Minibinder design against a bacterial virulence factor domain-containing protein

The target is a bacterial virulence factor domain-containing protein, of which the sequence below may be a single domain. Its binding site combines strands carrying basic and nonpolar side chains with helices that offer aromatic, aliphatic and polar ones. The binder is a 70-residue minibinder. All structures and binding outcomes here are computed predictions, and none comes from an assay.

Target sequence: MLKKILVYWRDIPSQVIVQRGRRREKVMLSDRFQQAIDRAAMRAGKGGSGPYLAEWRRETTTVNAAGELREIARAEARRFEEAFSDERLEALIKSHGRGVVGEADEKQRFSSAERLAKDGKAGG

Starting binder: MSKEIEEMLEEIQYYMVLGQNEKLEEAMLAFVKIITEEELKEIYKEFKKNGTIAEKILFEKLKKVYDENN

In silico complex, binder last:
């Protein structure tokens, strides 16, 4: 069993972490995601230290996957790269980092205030 | 800036954005013990000019820890 940790600023993903025991592999999403987070934060008036940091969240999922941790993380990162077009990121920026709520995909619903990832799932 | 320093900064940033305060402090202390004042100045110039919001916050925290330990 491994843990898959997805890191977001509001609804914009930033990185994927996979962890098995004490071993951990991290993959940062490409620069367009990091720039989108900054732009969304500035539009939302959240450029100050505290307000900015308060919007980071993670989703953690336990998955039953075999194989190399780095390759699992890379595959998940690729899914984000493919799912988030530049147009989708631009829409998120204009909505201050908040997407249209589909389902929260199961268990985990993370708030924008320091609520840690314990009322849902999605790994992050 | 060397690749090793970049990797350490990414790790520290990870702890910072996720609020893992004990690991953040440990990582910052380890980092400031191995960098020189000149390397710290290079990080400042890079983050001031081209840094993300997170990198700018990270530098302010690193500078404080550095000054407290040097």
């Amino acid at each position: 069993m491994l843990k898959k940790i997805l890191v977001y600023w509001r609804d914009i993903p930033s990185q994927v972490i996979v962890q098995r025991g004490r071993r951990r592999e991290k993959v940062m999403l490409s620069d367009r995601f990091q720039q989108a987070i900054d732009r969304a934060a500035m539009r939302a008036g959240k450029g100050g230290s505290g307000p900015y940091l308060a919007e980071w969240r993670r989703e953690t999922t336990t998955v039953n996957a075999a194989g190399e941790l780095r390759e699992i993380a890379r595959a998940e990162a690729r899914r984000f790269e493919e799912a988030f077009s530049d147009e989708r990121l631009e829409a998120l920026i204009k909505s201050h980092g908040r997407g249209v709520v589909g389902e929260a995909d199961e268990k985990q619903r993370f708030s924008s205030a320091e609520r840690l990832a314990k009322d849902g799932k999605a790994g992050g | 800036m060397s690749k090793e320093i970049e990797e350490m900064l990414e790790e520290i940033q990870y702890y910072m954005v996720l609020g893992q305060n004990e690991k953040l402090e440990e990582a910052m202390l380890a980092f400031v013990k191995i960098i020189t004042e000149e390397e710290l100045k290079e990080i400042y110039k890079e983050f001031k000019k081209n840094g993300t919001i997170a990198e700018k916050i990270l530098f302010e925290k690193l500078k404080k820890v550095y000054d407290e330990n040097n």

At the start, binder helix 1 runs across the target's strands and reaches target L53. Binder helix 4 and the loop before it lie against the target's helices. Each mutant is made from the reference, meaning the best design so far. Target residues are always labelled as such; all other residues, and all mutations, belong to the binder.

1. V17S and I53N replace two nonpolar side chains. V17, in helix 1, rests on target W56. I53, in helix 4, lies against target D38, M42 and Y52 and makes a backbone hydrogen bond to that aspartate. When both are applied, predicted binding weakens sharply. No reliable binding pose emerges, probably because polar side chains cover these nonpolar surfaces poorly, though the two effects cannot be separated.

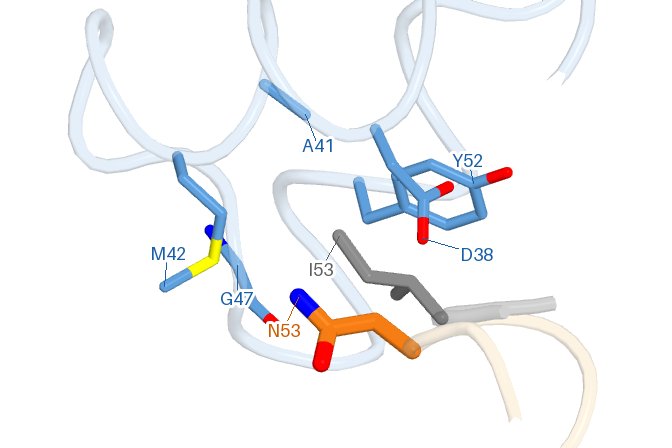
I53N laid onto the reference pose, with the old side chain gray, the new one orange, and target residues including D38, M42 and Y52 blue. The close-ups each come from a single predicted structure, whose polar contacts are dashed; the description keeps to bonds found in a majority of the models.

2. T52F changes the loop before helix 4, where T52 touches target D38. The binder bearing it is predicted to far outperform the starting design, and it becomes the reference. F52 lies against target D31, Q34 and Q35. These helical residues are polar, but their side-chain carbons plausibly form a shelf that a ring can cover and threonine cannot reach.

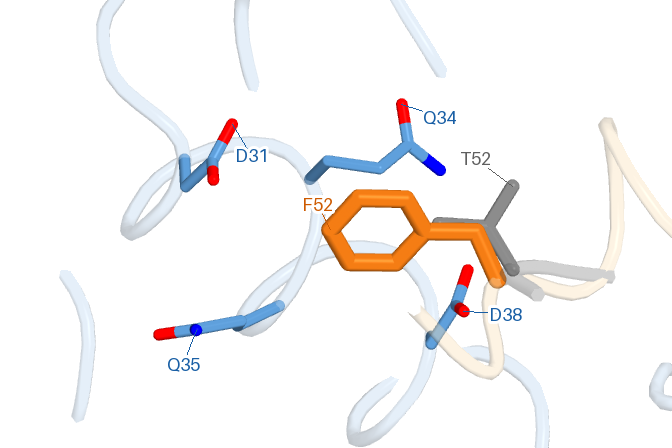
T52F with target D31, Q34, Q35 and D38.

3. I53H and A54M alter neighbours in helix 4 that both touch target Y52, with I53 also meeting target D38 and M42. The prediction: a much worse binder. H53 hydrogen-bonds to the backbone of target G47, and M54 extends to target L53 and W56. The binder shifts, and F52 loses target Q35. The new side chains may fit only by displacing the rest of the interface.

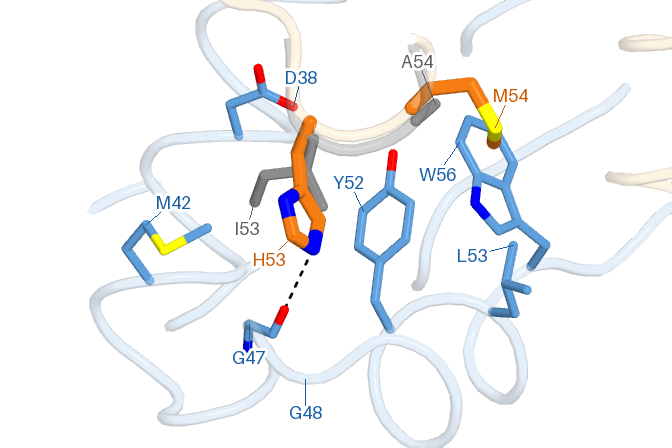
I53H and A54M with target M42, G47, Y52, L53 and W56.

4. V17I, K23E and F52T come together. V17 touches target W56, K23 in helix 2 has no lasting target contact, and F52 covers target D31, Q34 and Q35. Once they are introduced, the modelled interaction weakens greatly. Binder I17 keeps target W56 and E23 finds no partner, while T52 only grazes target D38. Losing the ring is the likeliest cause, since this undoes mutant 2.

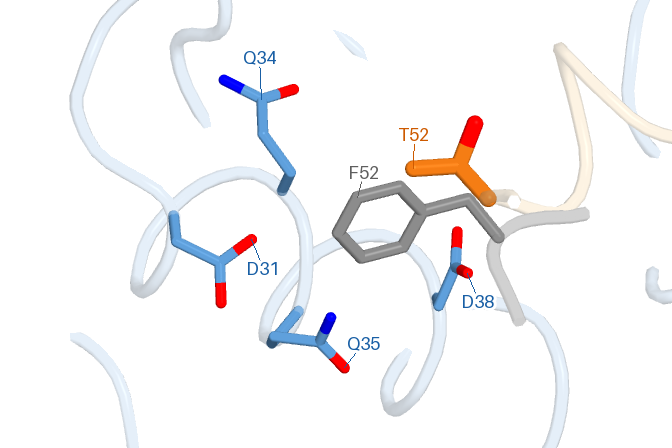
F52T with target D31, Q34, Q35 and D38.

5. G19Y changes a loop glycine with no stable target contact, and I53N changes the residue seated on target D38, M42 and Y52. When they are introduced into the reference, predicted binding declines steeply. The binder has no dependable placement. I53N is shared with mutant 1, which makes it a suspect, but tyrosine could also strain a loop that relies on glycine's flexibility.

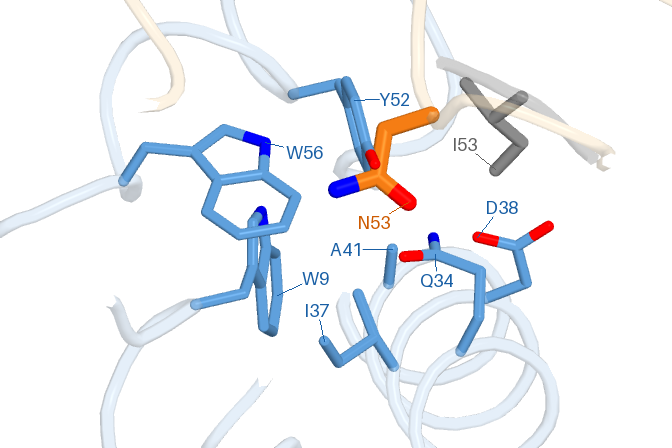
I53N laid onto the reference pose, near target D38, A41, Y52 and W56.

6. Consider E11Q and M16Y in helix 1, where E11 forms a salt bridge with target R24 and M16 touches target L53. The pair is predicted to hurt binding badly, and it leaves the pose uncertain. Glutamine lacks the charge for a salt bridge, and tyrosine is bulkier and stiffer than methionine. Either change could be responsible.

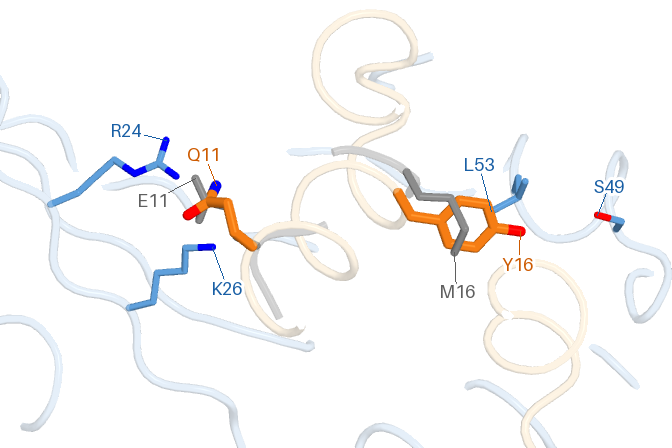
E11Q and M16Y laid onto the reference pose, near target R24, K26, S49 and L53.

7. E10D shortens a helix 1 residue that brushes target K26 and M28, while M16F replaces the methionine on target L53. When both are applied, binding is expected to weaken greatly. D10 forms a salt bridge with target R24 and F16 keeps target L53, but the pose moves, and V17 trades target W56 for target V7. That displacement may cost more than the salt bridge supplies.

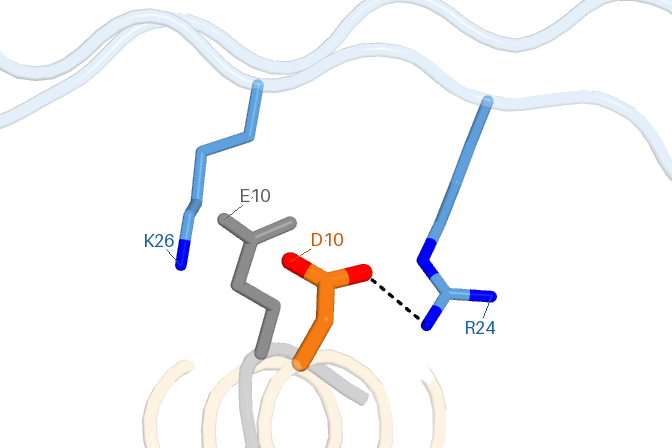
E10D near target R24 and K26, with the earlier binder laid onto the new pose.

8. L18I, F52D and I57E affect separate patches. L18 in helix 1 meets target V7, R57 and R58; F52 meets target D31, Q34 and Q35; and I57 in helix 4 meets target S49, Y52 and L53. This mutant is predicted to fall far short of the reference, with no credible pose. D52 may be repelled by target D31 and D38, and E57 would bring charge to a largely nonpolar patch. The individual effects are unresolved.

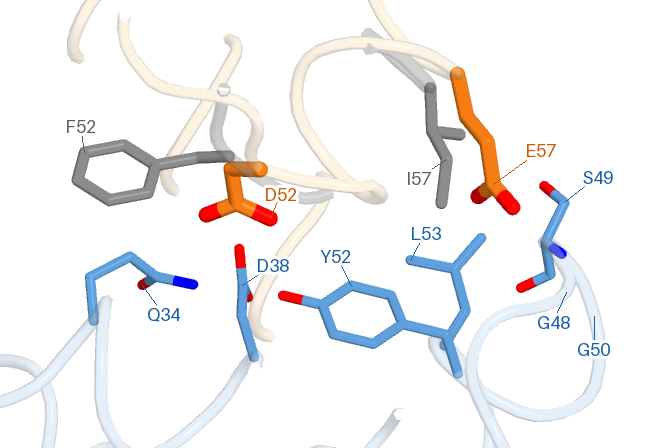
F52D and I57E laid onto the reference pose, near target Q34, D38, S49, Y52 and L53.

9. V17A shrinks the residue on target W56, and L18Y enlarges its neighbour on target V7, R57 and R58. The computed result: a far worse binder. No well-defined complex forms in the prediction. Alanine may leave the tryptophan poorly covered, tyrosine may crowd the strands, or both may contribute.

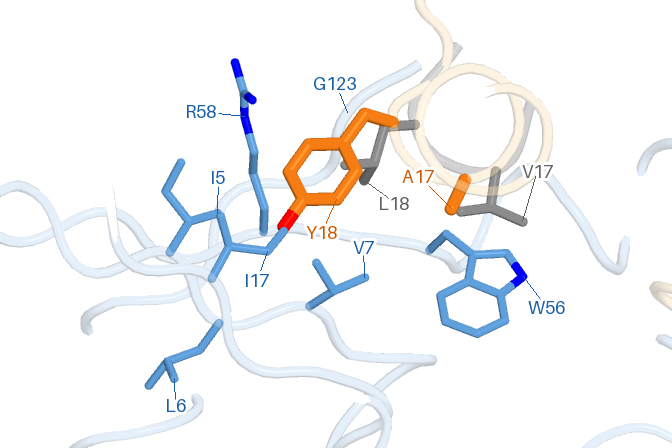
V17A and L18Y laid onto the reference pose, near target V7, I17, W56 and R58.

10. L18P replaces the same leucine on target V7, R57 and R58, and A54S adds a hydroxyl to the alanine on target Y52. Once both are introduced, the predicted interaction weakens severely. The binder cannot be placed with confidence. Proline lacks a backbone amide hydrogen and may distort the end of helix 1, while serine may suit the aromatic contact less well.

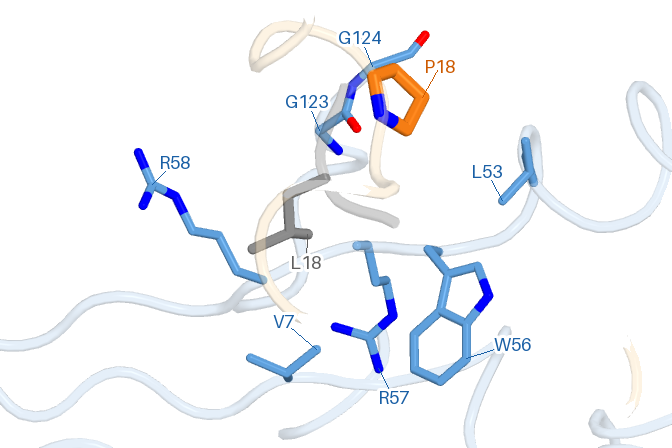
L18P laid onto the reference pose, near target V7, W56, R57 and R58.

11. V17M, G51H and I53S are combined. V17 sits on target W56, loop residue G51 skims target D38, and I53 contacts target D38, M42 and Y52. When these enter the reference, computed binding declines sharply. There is no trustworthy pose from which to read contacts. Loss of the isoleucine's nonpolar bulk would agree with mutants 1 and 5, although the other mutations may also interfere.

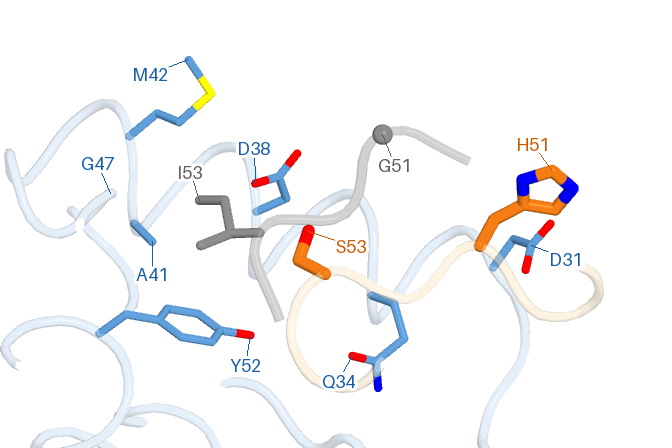
I53S and G51H with target Q34, D38, M42 and Y52.

12. Take F52S alone, at the loop position covering target D31, Q34 and Q35. It is predicted to hurt binding greatly. S52 makes only glancing contact with target D38. Farther away, Y14 loses a hydrogen bond to target R58, and L18 loses target R57. Like threonine, serine seems too short to reach the surface that phenylalanine covers.

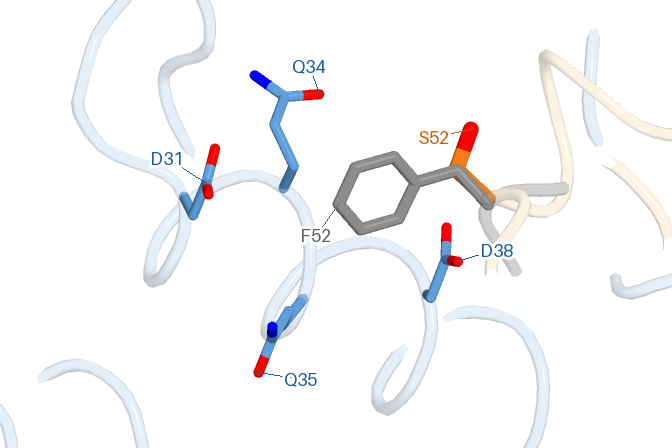
F52S with target D31, Q34, Q35 and D38.

13. V17I and F52T return without K23E, changing the contacts with target W56 and with target D31, Q34 and Q35, respectively. When they are applied, binding is expected to weaken greatly. Binder I17 stays on target W56, and T52 falls back to target D38. K23E is therefore unnecessary for a decline like that of mutant 4. The missing ring probably suffices, leaving the effect of V17I unknown.

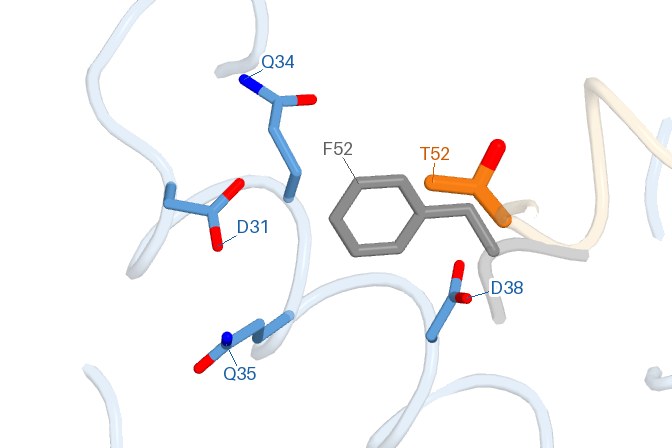
F52T beside target D31, Q34, Q35 and D38.

14. A54F enlarges the helix 4 alanine that touches target Y52. The binder bearing it is predicted to perform far below the reference. F54 reaches target W56 as well, but the binder moves, and L18 leaves target V7 and R57. As with methionine in mutant 3, bulk here seems to act as a wedge, adding local contact at the expense of the overall fit.

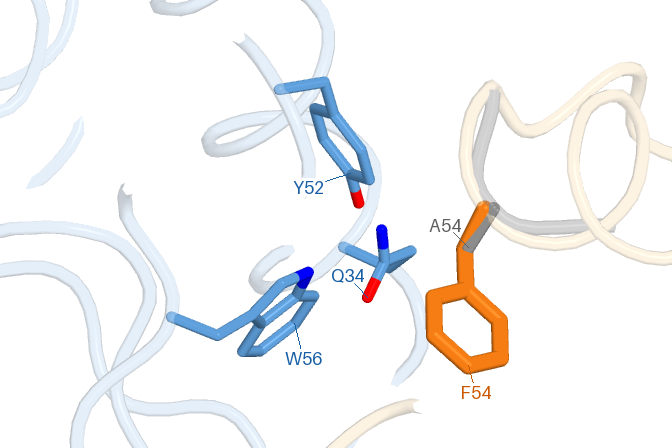
A54F with target Q34, Y52 and W56.

15. I53H alone replaces the isoleucine on target D38, M42 and Y52. The prediction: a much poorer binder. H53 keeps target Y52 and the backbone hydrogen bond to target D38, and adds a hydrogen bond to the backbone of target G47. However, it no longer packs against target D38 or M42. The added polar bond apparently cannot replace that close aliphatic fit.

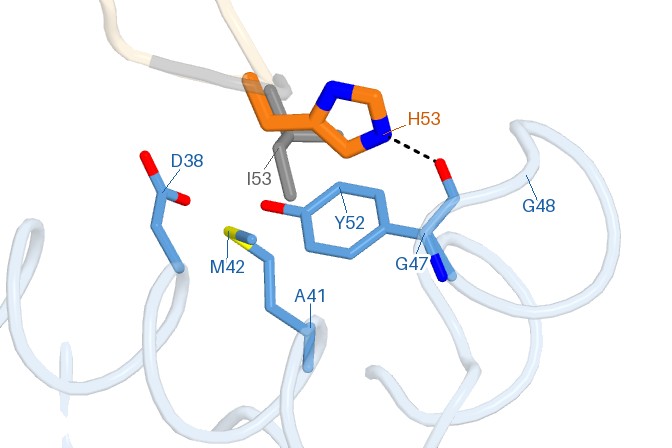
I53H with target D38, M42, G47 and Y52.

16. E11D and Y14T shorten two helix 1 side chains. E11 pairs with target R24, while Y14 lies on target V7 and I17 and hydrogen-bonds to target R58. Once they are introduced, the predicted interaction strengthens, and this mutant becomes the reference. D11 forms salt bridges with target R24 and K26, and T14 hydrogen-bonds to target Q15 and touches target K26. E10 gains a salt bridge to that lysine, though L18 loses target R57. Shorter side chains may let this polar network form more readily, but neither mutation can be credited alone.

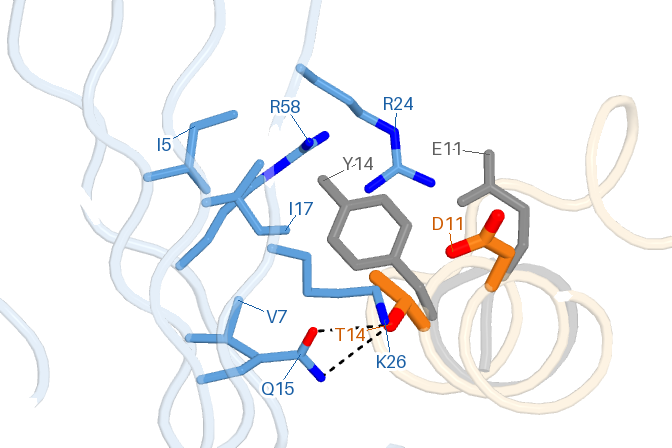
Y14T and E11D with target V7, Q15, I17, R24, K26 and R58.

17. V17F puts a ring in place of the valine on target W56. When it is introduced into the reference, predicted binding declines. F17 still touches the tryptophan. E10 exchanges its salt bridge with target K26 for a backbone hydrogen bond, and T14 also bonds to that lysine. These contacts do not clearly explain the decline.

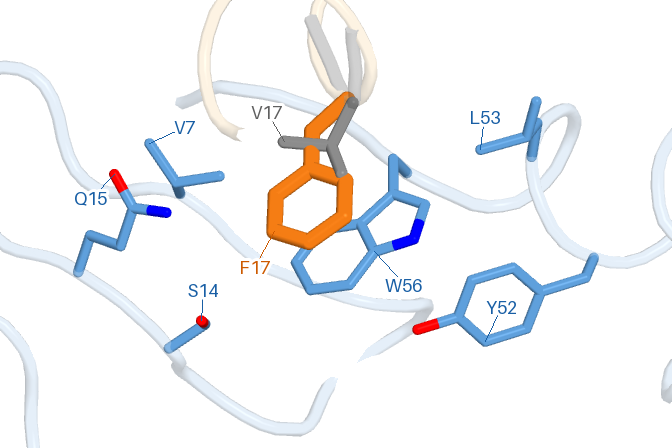
V17F with target V7, Q15, Y52, L53 and W56.

18. Consider M16F by itself, at the helix 1 position touching target L53. It is predicted to hurt binding severely, and no convincing pose remains. Mutants 6 and 7 also carry a ring here, so the results together suggest that flexible methionine fits against this leucine in a way that rigid aromatics cannot.

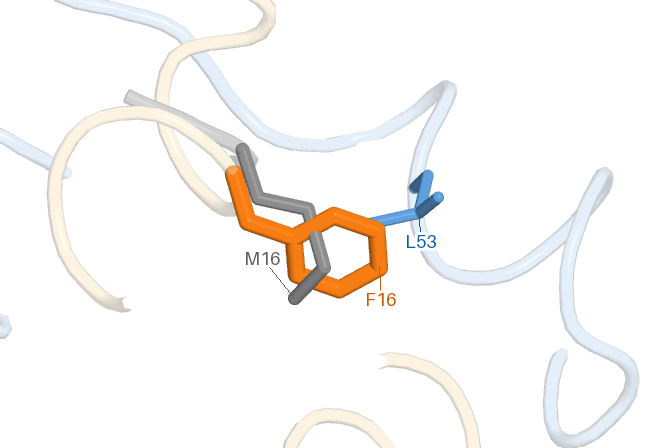
M16F laid onto the reference pose, beside target L53.

19. E10S, Q20E and L24F are made together. E10 pairs with target K26 and touches target M28, loop residue Q20 grazes target R58, and L24 in helix 2 has no persistent target contact. When they are applied, binding is expected to strengthen, and all three are kept. S10 makes side-chain and backbone hydrogen bonds with target K26, which T14 now also bonds to. E20 lies against target R58 in a salt bridge, and L18 gains a backbone hydrogen bond to that arginine. F24 still has no steady partner on the target. Better polar pairing at both ends of the strand contact is a plausible reason, though no mutation is isolated.

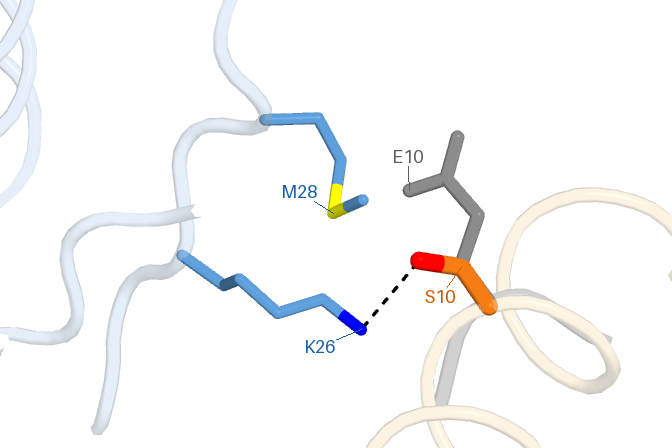
E10S with target K26 and M28.

The best design overall is mutant 19, which carries E10S, E11D, Y14T, Q20E, L24F and T52F. It is predicted to bind far better than the starting design, and its interface is modelled with confidence.

Final binder: MSKEIEEMLSDIQTYMVLGENEKFEEAMLAFVKIITEEELKEIYKEFKKNGFIAEKILFEKLKKVYDENN

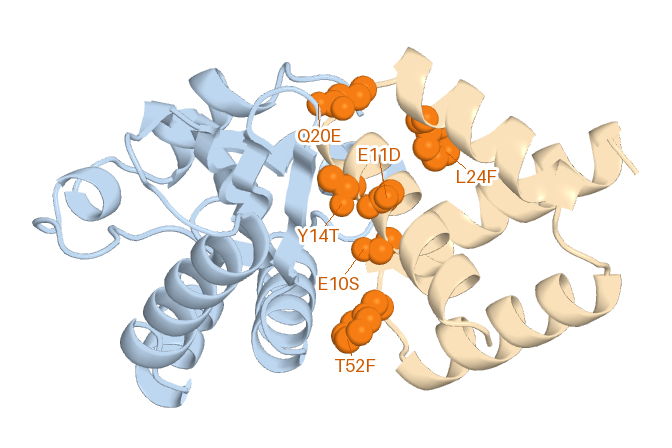
The whole final complex, with the target pale blue, the binder pale orange, and side chains that differ from the start shown as orange spheres.

Against the target's helices, the predictions favor nonpolar side chains of closely matched size. The clearest preference is for phenylalanine at binder position 52, covering target D31, Q34 and Q35. Beside it, they favor aliphatic I53 on target D38, M42 and Y52, and small A54 on target Y52. Flexible M16 suits target L53, and compact V17 suits target W56. I57 also stays nonpolar, although it is varied only in combination.

Against the target's strands, the predictions favor short hydrogen-bonding residues and acids facing basic side chains: S10 at target K26, D11 at target R24 and K26, T14 at target Q15 and K26, and E20 at target R58. L18 supplies nonpolar contact with target V7 and R58. The evidence for all of these comes from combined mutations.

The predictions disfavor small polar residues at binder position 52, polar replacements at 53, bulk at 54, and aromatic rings at 16 or 17. They also favor preserving the overall fit, since every mutant that gains a contact while shifting the pose is predicted to bind much worse.